Client: The target is an RNase H type-1 domain-containing protein, possibly just one domain of it: MAEVTQVRPDLQDAALPNSELVWYTDGSSFVIDGVRRAGTAVVDQGGNIIWSASLSPGTSAQKAELIALAEALEPAEGRRVTVYTDSRYAFGTVHVHGAIYRERGFVTAEGKALRNLPEVRRLLMAVQMPRAVAVVHIPGHQFAQTPEAEGNR

The starting minibinder is: SERARELRRMIARLSRPDAMSPEERRELIKKLRRFLKDNADDPSISPRLRVRGPKMIIAFVMEEMEARRRRQ

In silico complex, binder last:
Amino acid sequence: MAEVTQVRPDLQDAALPNSELVWYTDGSSFVIDGVRRAGTAVVDQGGNIIWSASLSPGTSAQKAELIALAEALEPAEGRRVTVYTDSRYAFGTVHVHGAIYRERGFVTAEGKALRNLPEVRRLLMAVQMPRAVAVVHIPGHQFAQTPEAEGNR
Amino acid sequence: SERARELRRMIARLSRPDAMSPEERRELIKKLRRFLKDNADDPSISPRLRVRGPKMIIAFVMEEMEARRRRQ
Repeated sequence: MAEVTQVRPDLQDAALPNSELVWYTDGSSFVIDGVRRAGTAVVDQGGNIIWSASLSPGTSAQKAELIALAEALEPAEGRRVTVYTDSRYAFGTVHVHGAIYRERGFVTAEGKALRNLPEVRRLLMAVQMPRAVAVVHIPGHQFAQTPEAEGNR
Repeated sequence: SERARELRRMIARLSRPDAMSPEERRELIKKLRRFLKDNADDPSISPRLRVRGPKMIIAFVMEEMEARRRRQ
């Protein structure tokens, strides 16, 4: 079924050739002294901060990743935007799973409620807002000792 | 290219935040931002290297937000 392959027919997984906006987003969650902390940020190619926020204590890494991508897409309403994320989970949500989630009413194939449903719904709405959109995955985590990480120096 | 090497050097320094003072780190971030603006179109900087600059700035922003929260 054609409509279940993408959340919008023109969604790209590589940079737009004529982007007005080229933004980078990240969301992270970590535990310090027994307290889970999380945050998000969006910056452009020149390093200007487009958005940043501290998230509620207890926010998981997956929630932070979904929120971060949504926060990059929402302010791009009506614009041509390429957004880079290092989250395979957020990338997969918009490119692989999102159309089926919407078609099925936001349940798994087994009929169970989706994990992180509010954040998934927000993200899938946000991806509709730009005039043209690419969500591009960049690998975020490599061990410091990998030859590629060392060779970039 | 020389511009790619310069970017790698800044990223390498920023990857060791405990090796410089908070003031030195802030100044290096300002240099990185200026560099990214001035060299946005440079084809000698690979796409893979190019994305590392904004990622370092994001990390810095999130660390600054956390530090301010702890002080209050």

Consultant: All the structures and binding effects here are computed predictions, not laboratory measurements.

Client: Does R48K leave the binder's affinity intact?

Consultant: Yes, predicted affinity is about the same. R48, in the binder's third helix, only grazes target Q142, and lysine makes no lasting contact, so there seems to be little to lose. The starting sequence remains the best design so far.

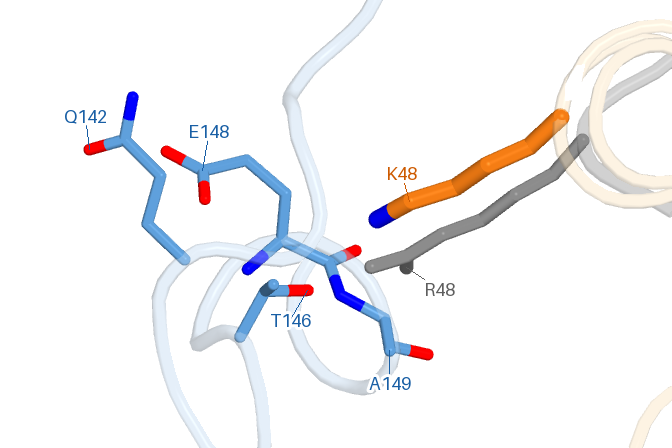
R48K near target Q142, with the old side chain in gray, the new one in orange and target residues in blue. Throughout, dashed lines are the polar contacts of just the one model drawn; the text follows the consensus of the predictions, so the two can differ.

Client: Is complex formation favoured or disfavoured by R33Y?

Consultant: Strongly disfavoured, the predictions say. R33, in the binder's second helix, lies against target G47 and hydrogen bonds to its backbone and to target N48. With tyrosine, the binder cannot be placed reliably. A rigid ring probably cannot reproduce arginine's flexible reach and hydrogen bonding. R33 stays.

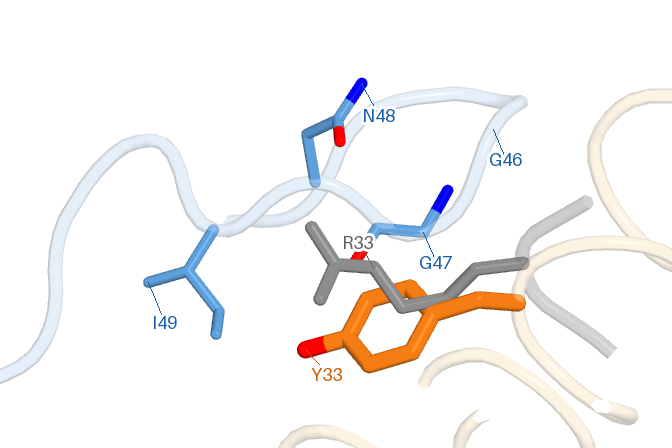
R33Y beside target G46, G47, N48 and I49.

Client: True or false: the L36R candidate and the best design so far bind about equally?

Consultant: False; it is predicted to bind far worse. L36, also in the second helix, rests against target G46, while the arginine candidate has no dependable binding arrangement. Glycine lets a neighbour approach the backbone closely, and such a spot may leave a long, charged side chain short of room and water. L36 is kept.

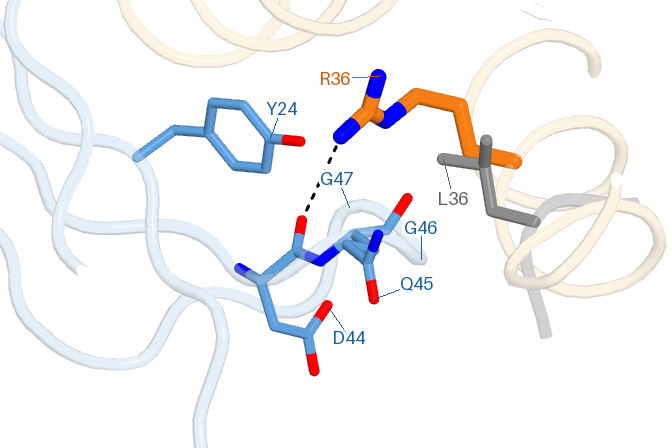
L36R beside target Y24 and the loop from D44 to G47.

Client: Does M62V retain, exceed or fall short of the binding of the best design so far?

Consultant: It exceeds it in the predictions. M62, in the third helix, lies over target strand residues G39 and T40. Valine keeps those contacts and adds target F30. Its compact, branched shape may fit this surface better, with less flexibility to lose on binding. M62V is carried forward.

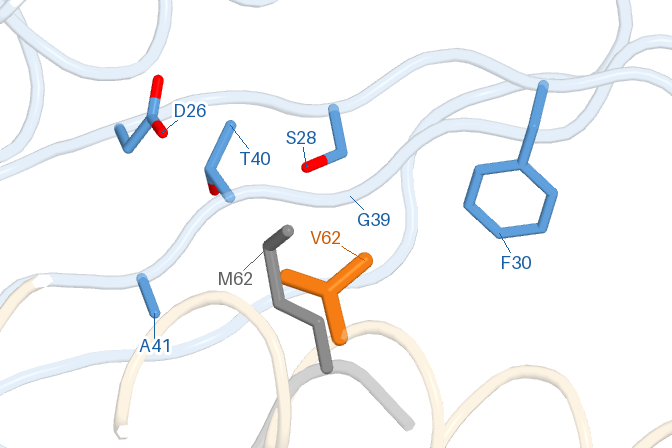
M62V with target F30, G39 and T40.

Client: Could you help me understand how V62P affects recognition of the target?

Consultant: Predicted recognition suffers badly. Valine's contacts with target F30, G39 and T40 give way to an uncertain placement of the whole binder. Proline lacks the backbone amide hydrogen that a helix needs, so it probably distorts the third helix where it meets the target. Valine stays.

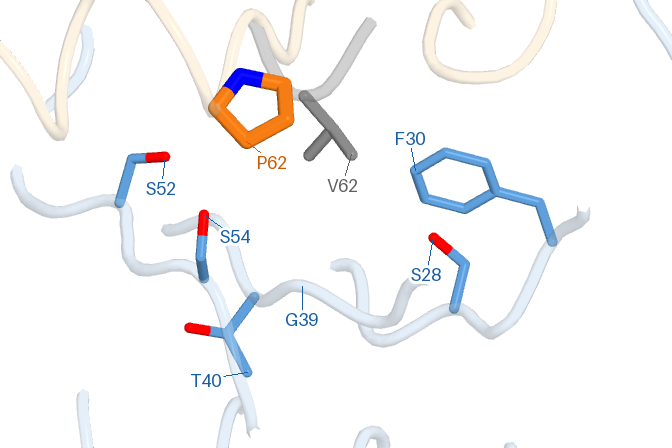
V62P with target S28, F30, G39 and T40.

Client: Is binding preserved in the K37S candidate?

Consultant: Yes, predicted binding is essentially preserved. K37, in the second helix, only brushes target G46 and N48, and serine still brushes G46. The lysine appears to contribute little, but replacing it brings no clear gain, so the change is not kept.

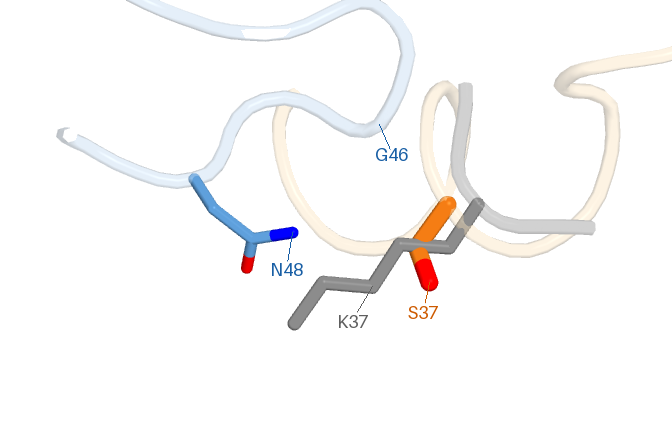
K37S near target G46 and N48.

Client: Does K37E leave affinity intact?

Consultant: No, predicted affinity drops. Glutamate keeps the faint contact with target G46 and loses the one with N48, just as serine does, so contacts don't explain the difference. Since losing the positive charge is tolerated, the added negative charge may be the trouble. K37 remains.

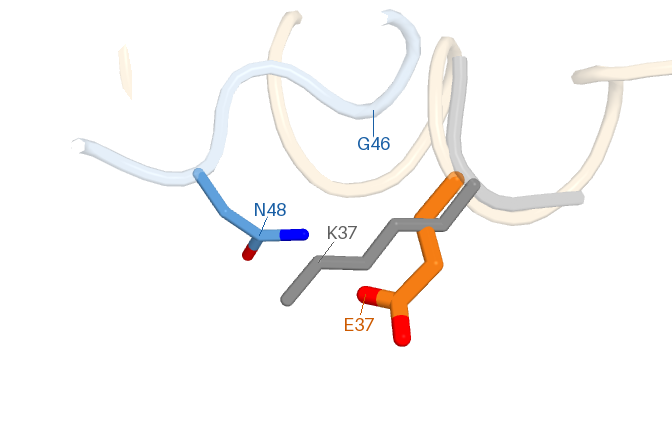
K37E near target G46 and N48.

Client: Does R33I favour or disfavour complex formation?

Consultant: It heavily disfavours the modelled complex. In the best design so far, R33 hydrogen bonds to the backbone of target G47, whereas isoleucine only skims G46 and G47. Its side chain is shorter and cannot donate a hydrogen bond, which again suggests that this loop needs a long, polar partner. The change is dropped.

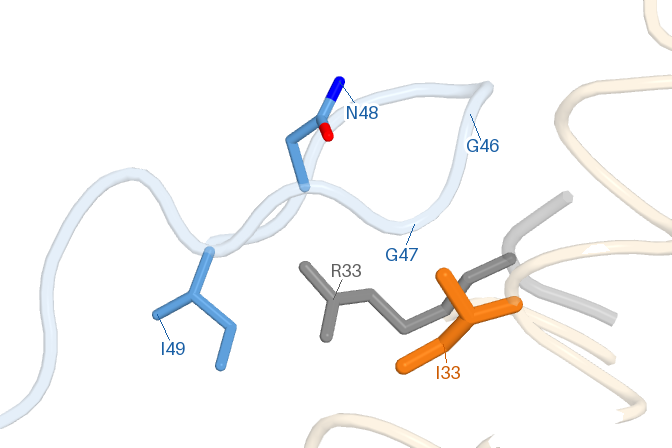
R33I beside the target loop from G46 to I49.

Client: Suppose I claim that R33T/V62S binds about as well as the best design so far. True or false?

Consultant: False; its computed binding is far worse, and no trustworthy arrangement emerges. Threonine is probably too short for arginine's bond to target G47, and serine offers less nonpolar surface than valine to target F30, G39 and T40. The blame cannot be divided between the changes, and neither is kept.

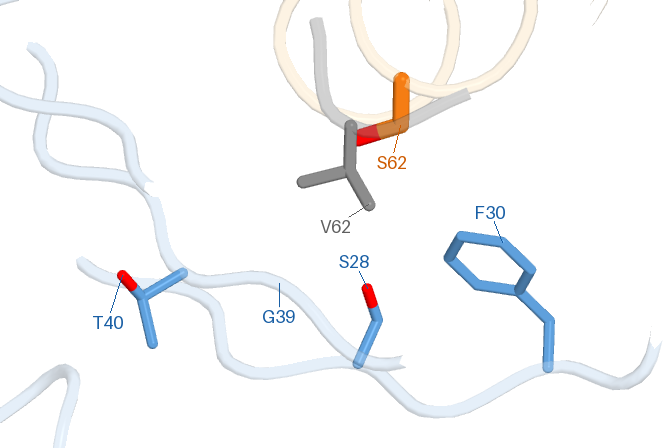
V62S, from R33T/V62S, with target F30, G39 and T40.

Client: Tell me whether V51D/V62S retains, exceeds or falls short of the binding of the best design so far.

Consultant: It is predicted to fall far short. V51, in the third helix, nestles against target Y24 and I138, and V62 against F30, G39 and T40. With both replaced, the binder has no reliable position. Polar groups are costly to bury against nonpolar surfaces, which may be the reason, but neither change is tested alone. Both are discarded.

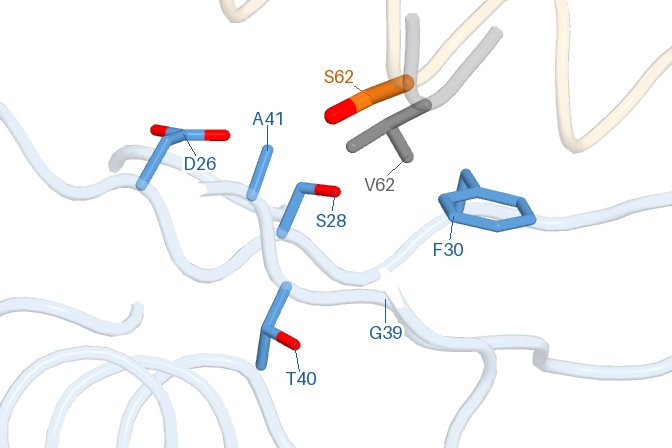
V62S, from V51D/V62S, with target F30, G39, T40 and A41.

Client: I wonder what R70A does to recognition of the target.

Consultant: Predicted recognition improves greatly. R70, near the end of the third helix, makes only glancing contact with target I32, D33 and R37, while alanine settles against I32 and R37. Removing a bulky positive group beside target R37 plausibly relieves repulsion and allows a closer fit. Elsewhere, binder I11 and R52 gain contact with target F143, and binder R33 with target I49, although binder M65 loses target S52. R70A joins M62V in the best design so far.

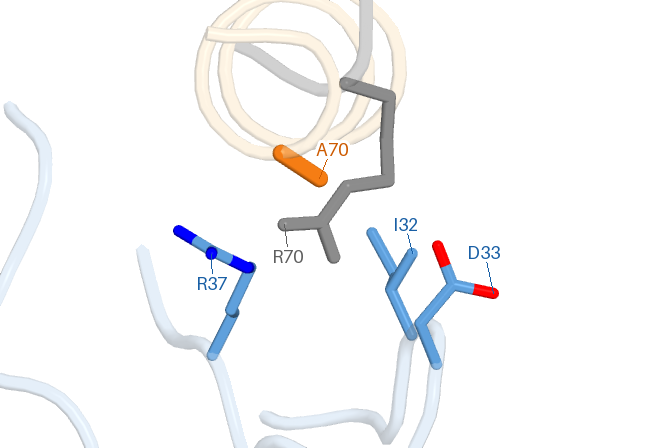
R70A with target I32, D33 and R37.

Client: Is binding preserved with E66Q?

Consultant: No, it is predicted to be reduced. E66, in the third helix, contacts target F30, R37 and A38 and hydrogen bonds to S54. Glutamine keeps F30, R37 and the S54 bond, and bonds to the A38 backbone, so the loss may reflect the missing negative charge near R37. Binder I57 gains target G47, but the recently gained contacts with target F143 and I49 disappear. E66 stays.

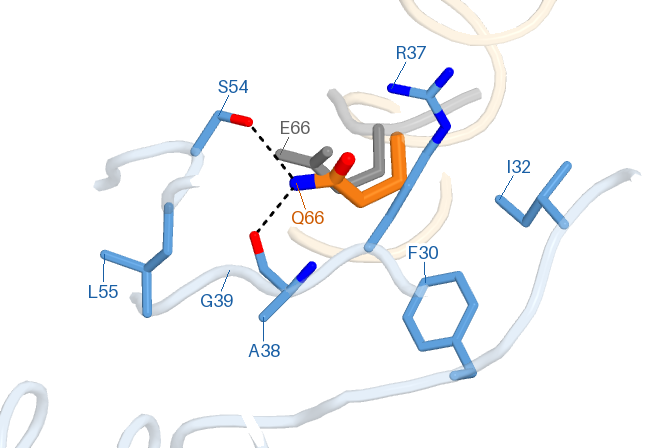
E66Q with target F30, R37, A38 and S54.

Client: Is affinity left intact by R50L/E66R?

Consultant: No, expected affinity drops sharply. R50, in the third helix, hardly reaches target Q45, while E66 sits against target R37 and bonds to S54. The candidate's placement is too uncertain to read new contacts. Repulsion between the new arginine and target R37 is a reasonable suspect, though R50L could contribute. Neither is adopted.

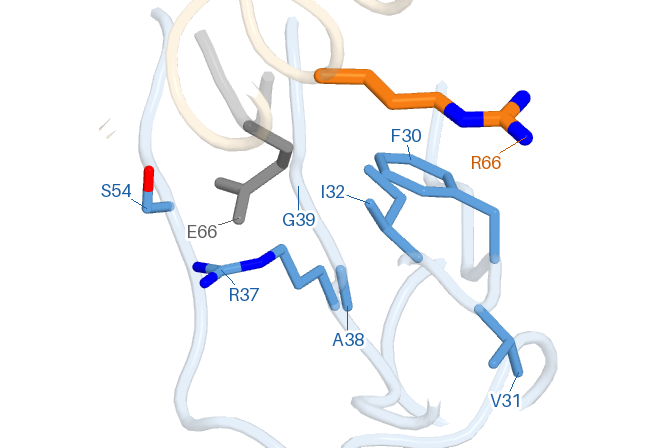
E66R with target F30, R37, A38 and S54.

Client: Is the complex favoured or disfavoured by I58N?

Consultant: Disfavoured, by prediction. I58, midway along the third helix, covers target strand residues Y24, T25, D26, A41 and V43. Asparagine still meets D26, A41 and V43 and hydrogen bonds to the Y24 backbone. Binder P54 loses target V43, while binder V61 and V62 gain target A41 and binder R33 gains packing against target G47. These gains apparently fail to repay the cost of burying an amide in a largely nonpolar patch. The change is not kept.

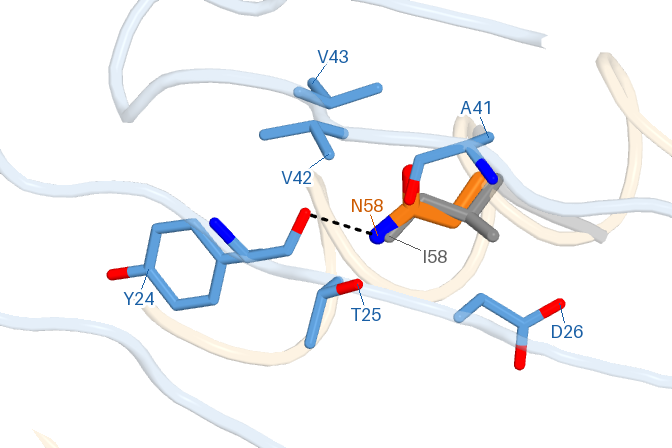
I58N with target Y24, D26, A41 and V43.

Client: True or false: V62L binds about as well as the best design so far?

Consultant: False; modelled binding is far worse. Leucine keeps target G39 and T40 and adds A41, but loses F30. Binder I57 gains target G47, while binder I11, R33 and V51 lose target F143, I49 and Y84, respectively. Methionine also misses F30, so being nonpolar seems insufficient here, and longer side chains may alter how the helix sits. V62 is retained.

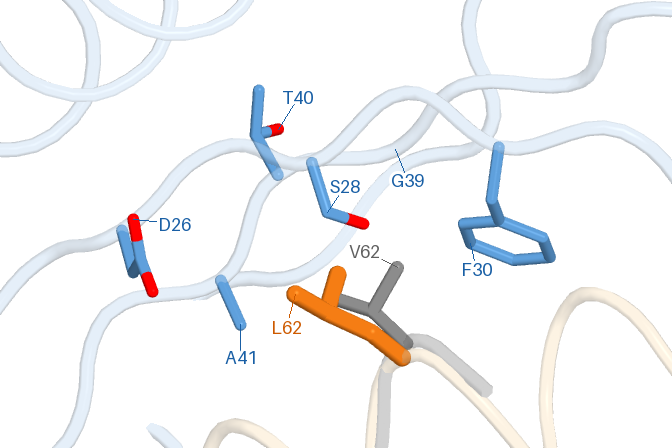
V62L with target F30, G39, T40 and A41.

Client: Does V51A/I58V match, exceed or fall short of the binding of the best design so far?

Consultant: It is predicted to exceed it. Alanine at 51 keeps target Y24 and Y84 but gives up I138. Valine at 58 keeps all of isoleucine's partners and adds target V42. Binder P54, K55 and I57 gain contact with target Q45, D86 and G47, respectively, while binder I11 and R52 lose target F143 and binder R33 loses target I49. Smaller nonpolar side chains may let the helix sit closer, although neither change can be credited alone. Both are carried forward.

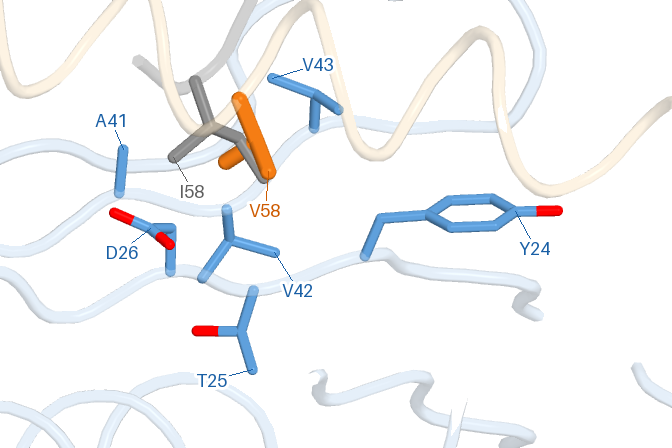
I58V with target Y24, T25, D26, A41, V42 and V43.

Client: Help me understand the effect of I57M/E66K on recognition.

Consultant: Recognition suffers severely in the predictions. At 57, in the third helix, methionine touches target G47 as isoleucine does. Lysine at 66 keeps only target F30, losing R37, A38, G39 and the bond to S54. The binder shifts: its P17 meets target F143, its A51 loses target Y84, and its V62 loses target F30 and A41. Charge reversal near R37 would fit the other results at 66, but I57M is not cleared. Both are left out.

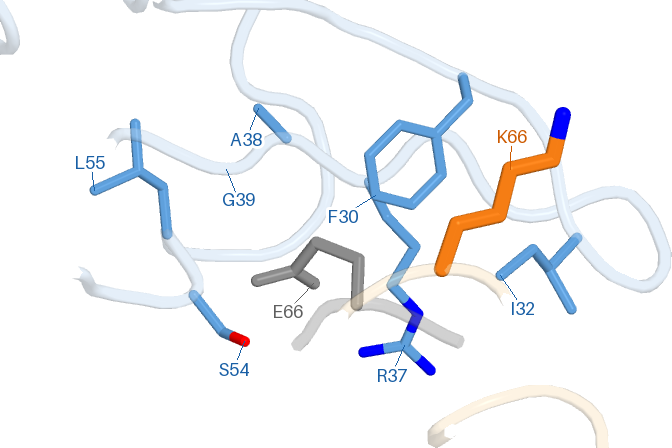
E66K with target F30, R37, A38, G39 and S54.

Client: Does the R52E/P54K candidate preserve binding?

Consultant: No, predicted binding is greatly reduced. Both positions are in the third helix. R52 leans on target I138 and Q142, whereas glutamate finds no stable partner. Lysine keeps proline's contacts with target Y24 and Q45 and adds a hydrogen bond to the Q45 backbone, yet binder L36 and I57 lose target G46 and G47. The lost packing may outweigh the new bond, with either change potentially responsible. Neither is kept.

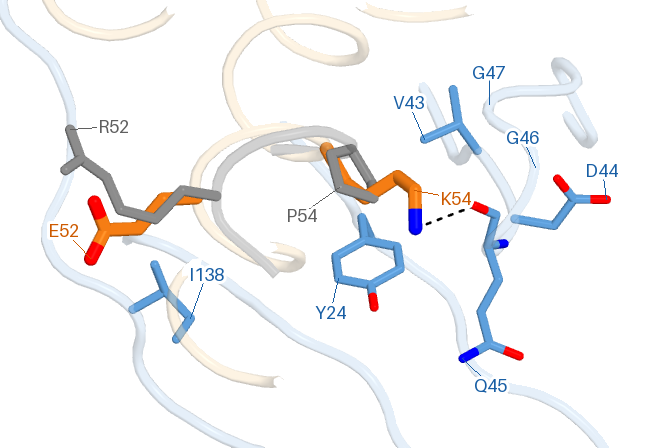
R52E/P54K with target Y24, Q45, G46, G47 and I138.

Client: Which design comes out best overall?

Consultant: The one carrying V51A/I58V/M62V/R70A, which has a confidently modelled interface and is predicted to bind far better than the start: SERARELRRMIARLSRPDAMSPEERRELIKKLRRFLKDNADDPSISPRLRARGPKMIVAFVVEEMEARRARQ

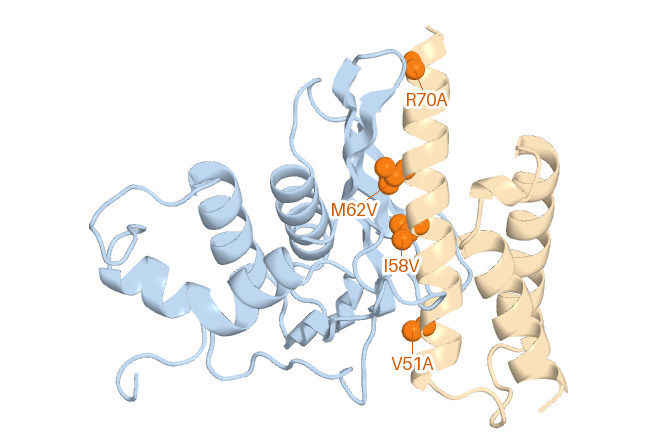
The final complex, with the target in pale blue, the binder in pale orange and the side chains changed from the start as orange spheres.

Client: So what does this target want from a binder?

Consultant: The predictions favour a helix that presents compact, nonpolar side chains to the target's strands. That means binder A51 against target Y24 and Y84, V58 over target Y24 to D26 and A41 to V43, V62 against target F30, G39 and T40, and A70 beside target I32 and R37. The benefit at 51 and 58 is seen only as a pair.

Around that core, they favour glutamate at 66, close to target R37 and bonded to S54. On the second helix, they favour arginine at 33 to reach the backbone of target G47, and leucine at 36 to cover target G46. Binder K55 also forms salt bridges with target D26 and D86, although no candidate tests it, while binder positions 48 and 37 tolerate lysine and serine, respectively.

In the binder, the predictions argue against proline or longer side chains at 62, asparagine at 58, tyrosine or isoleucine at 33, arginine at 36 and glutamate at 37. They also suggest keeping positive charge at 66 and 70 away from target R37, and not trading close packing or a complementary charge for an extra hydrogen bond.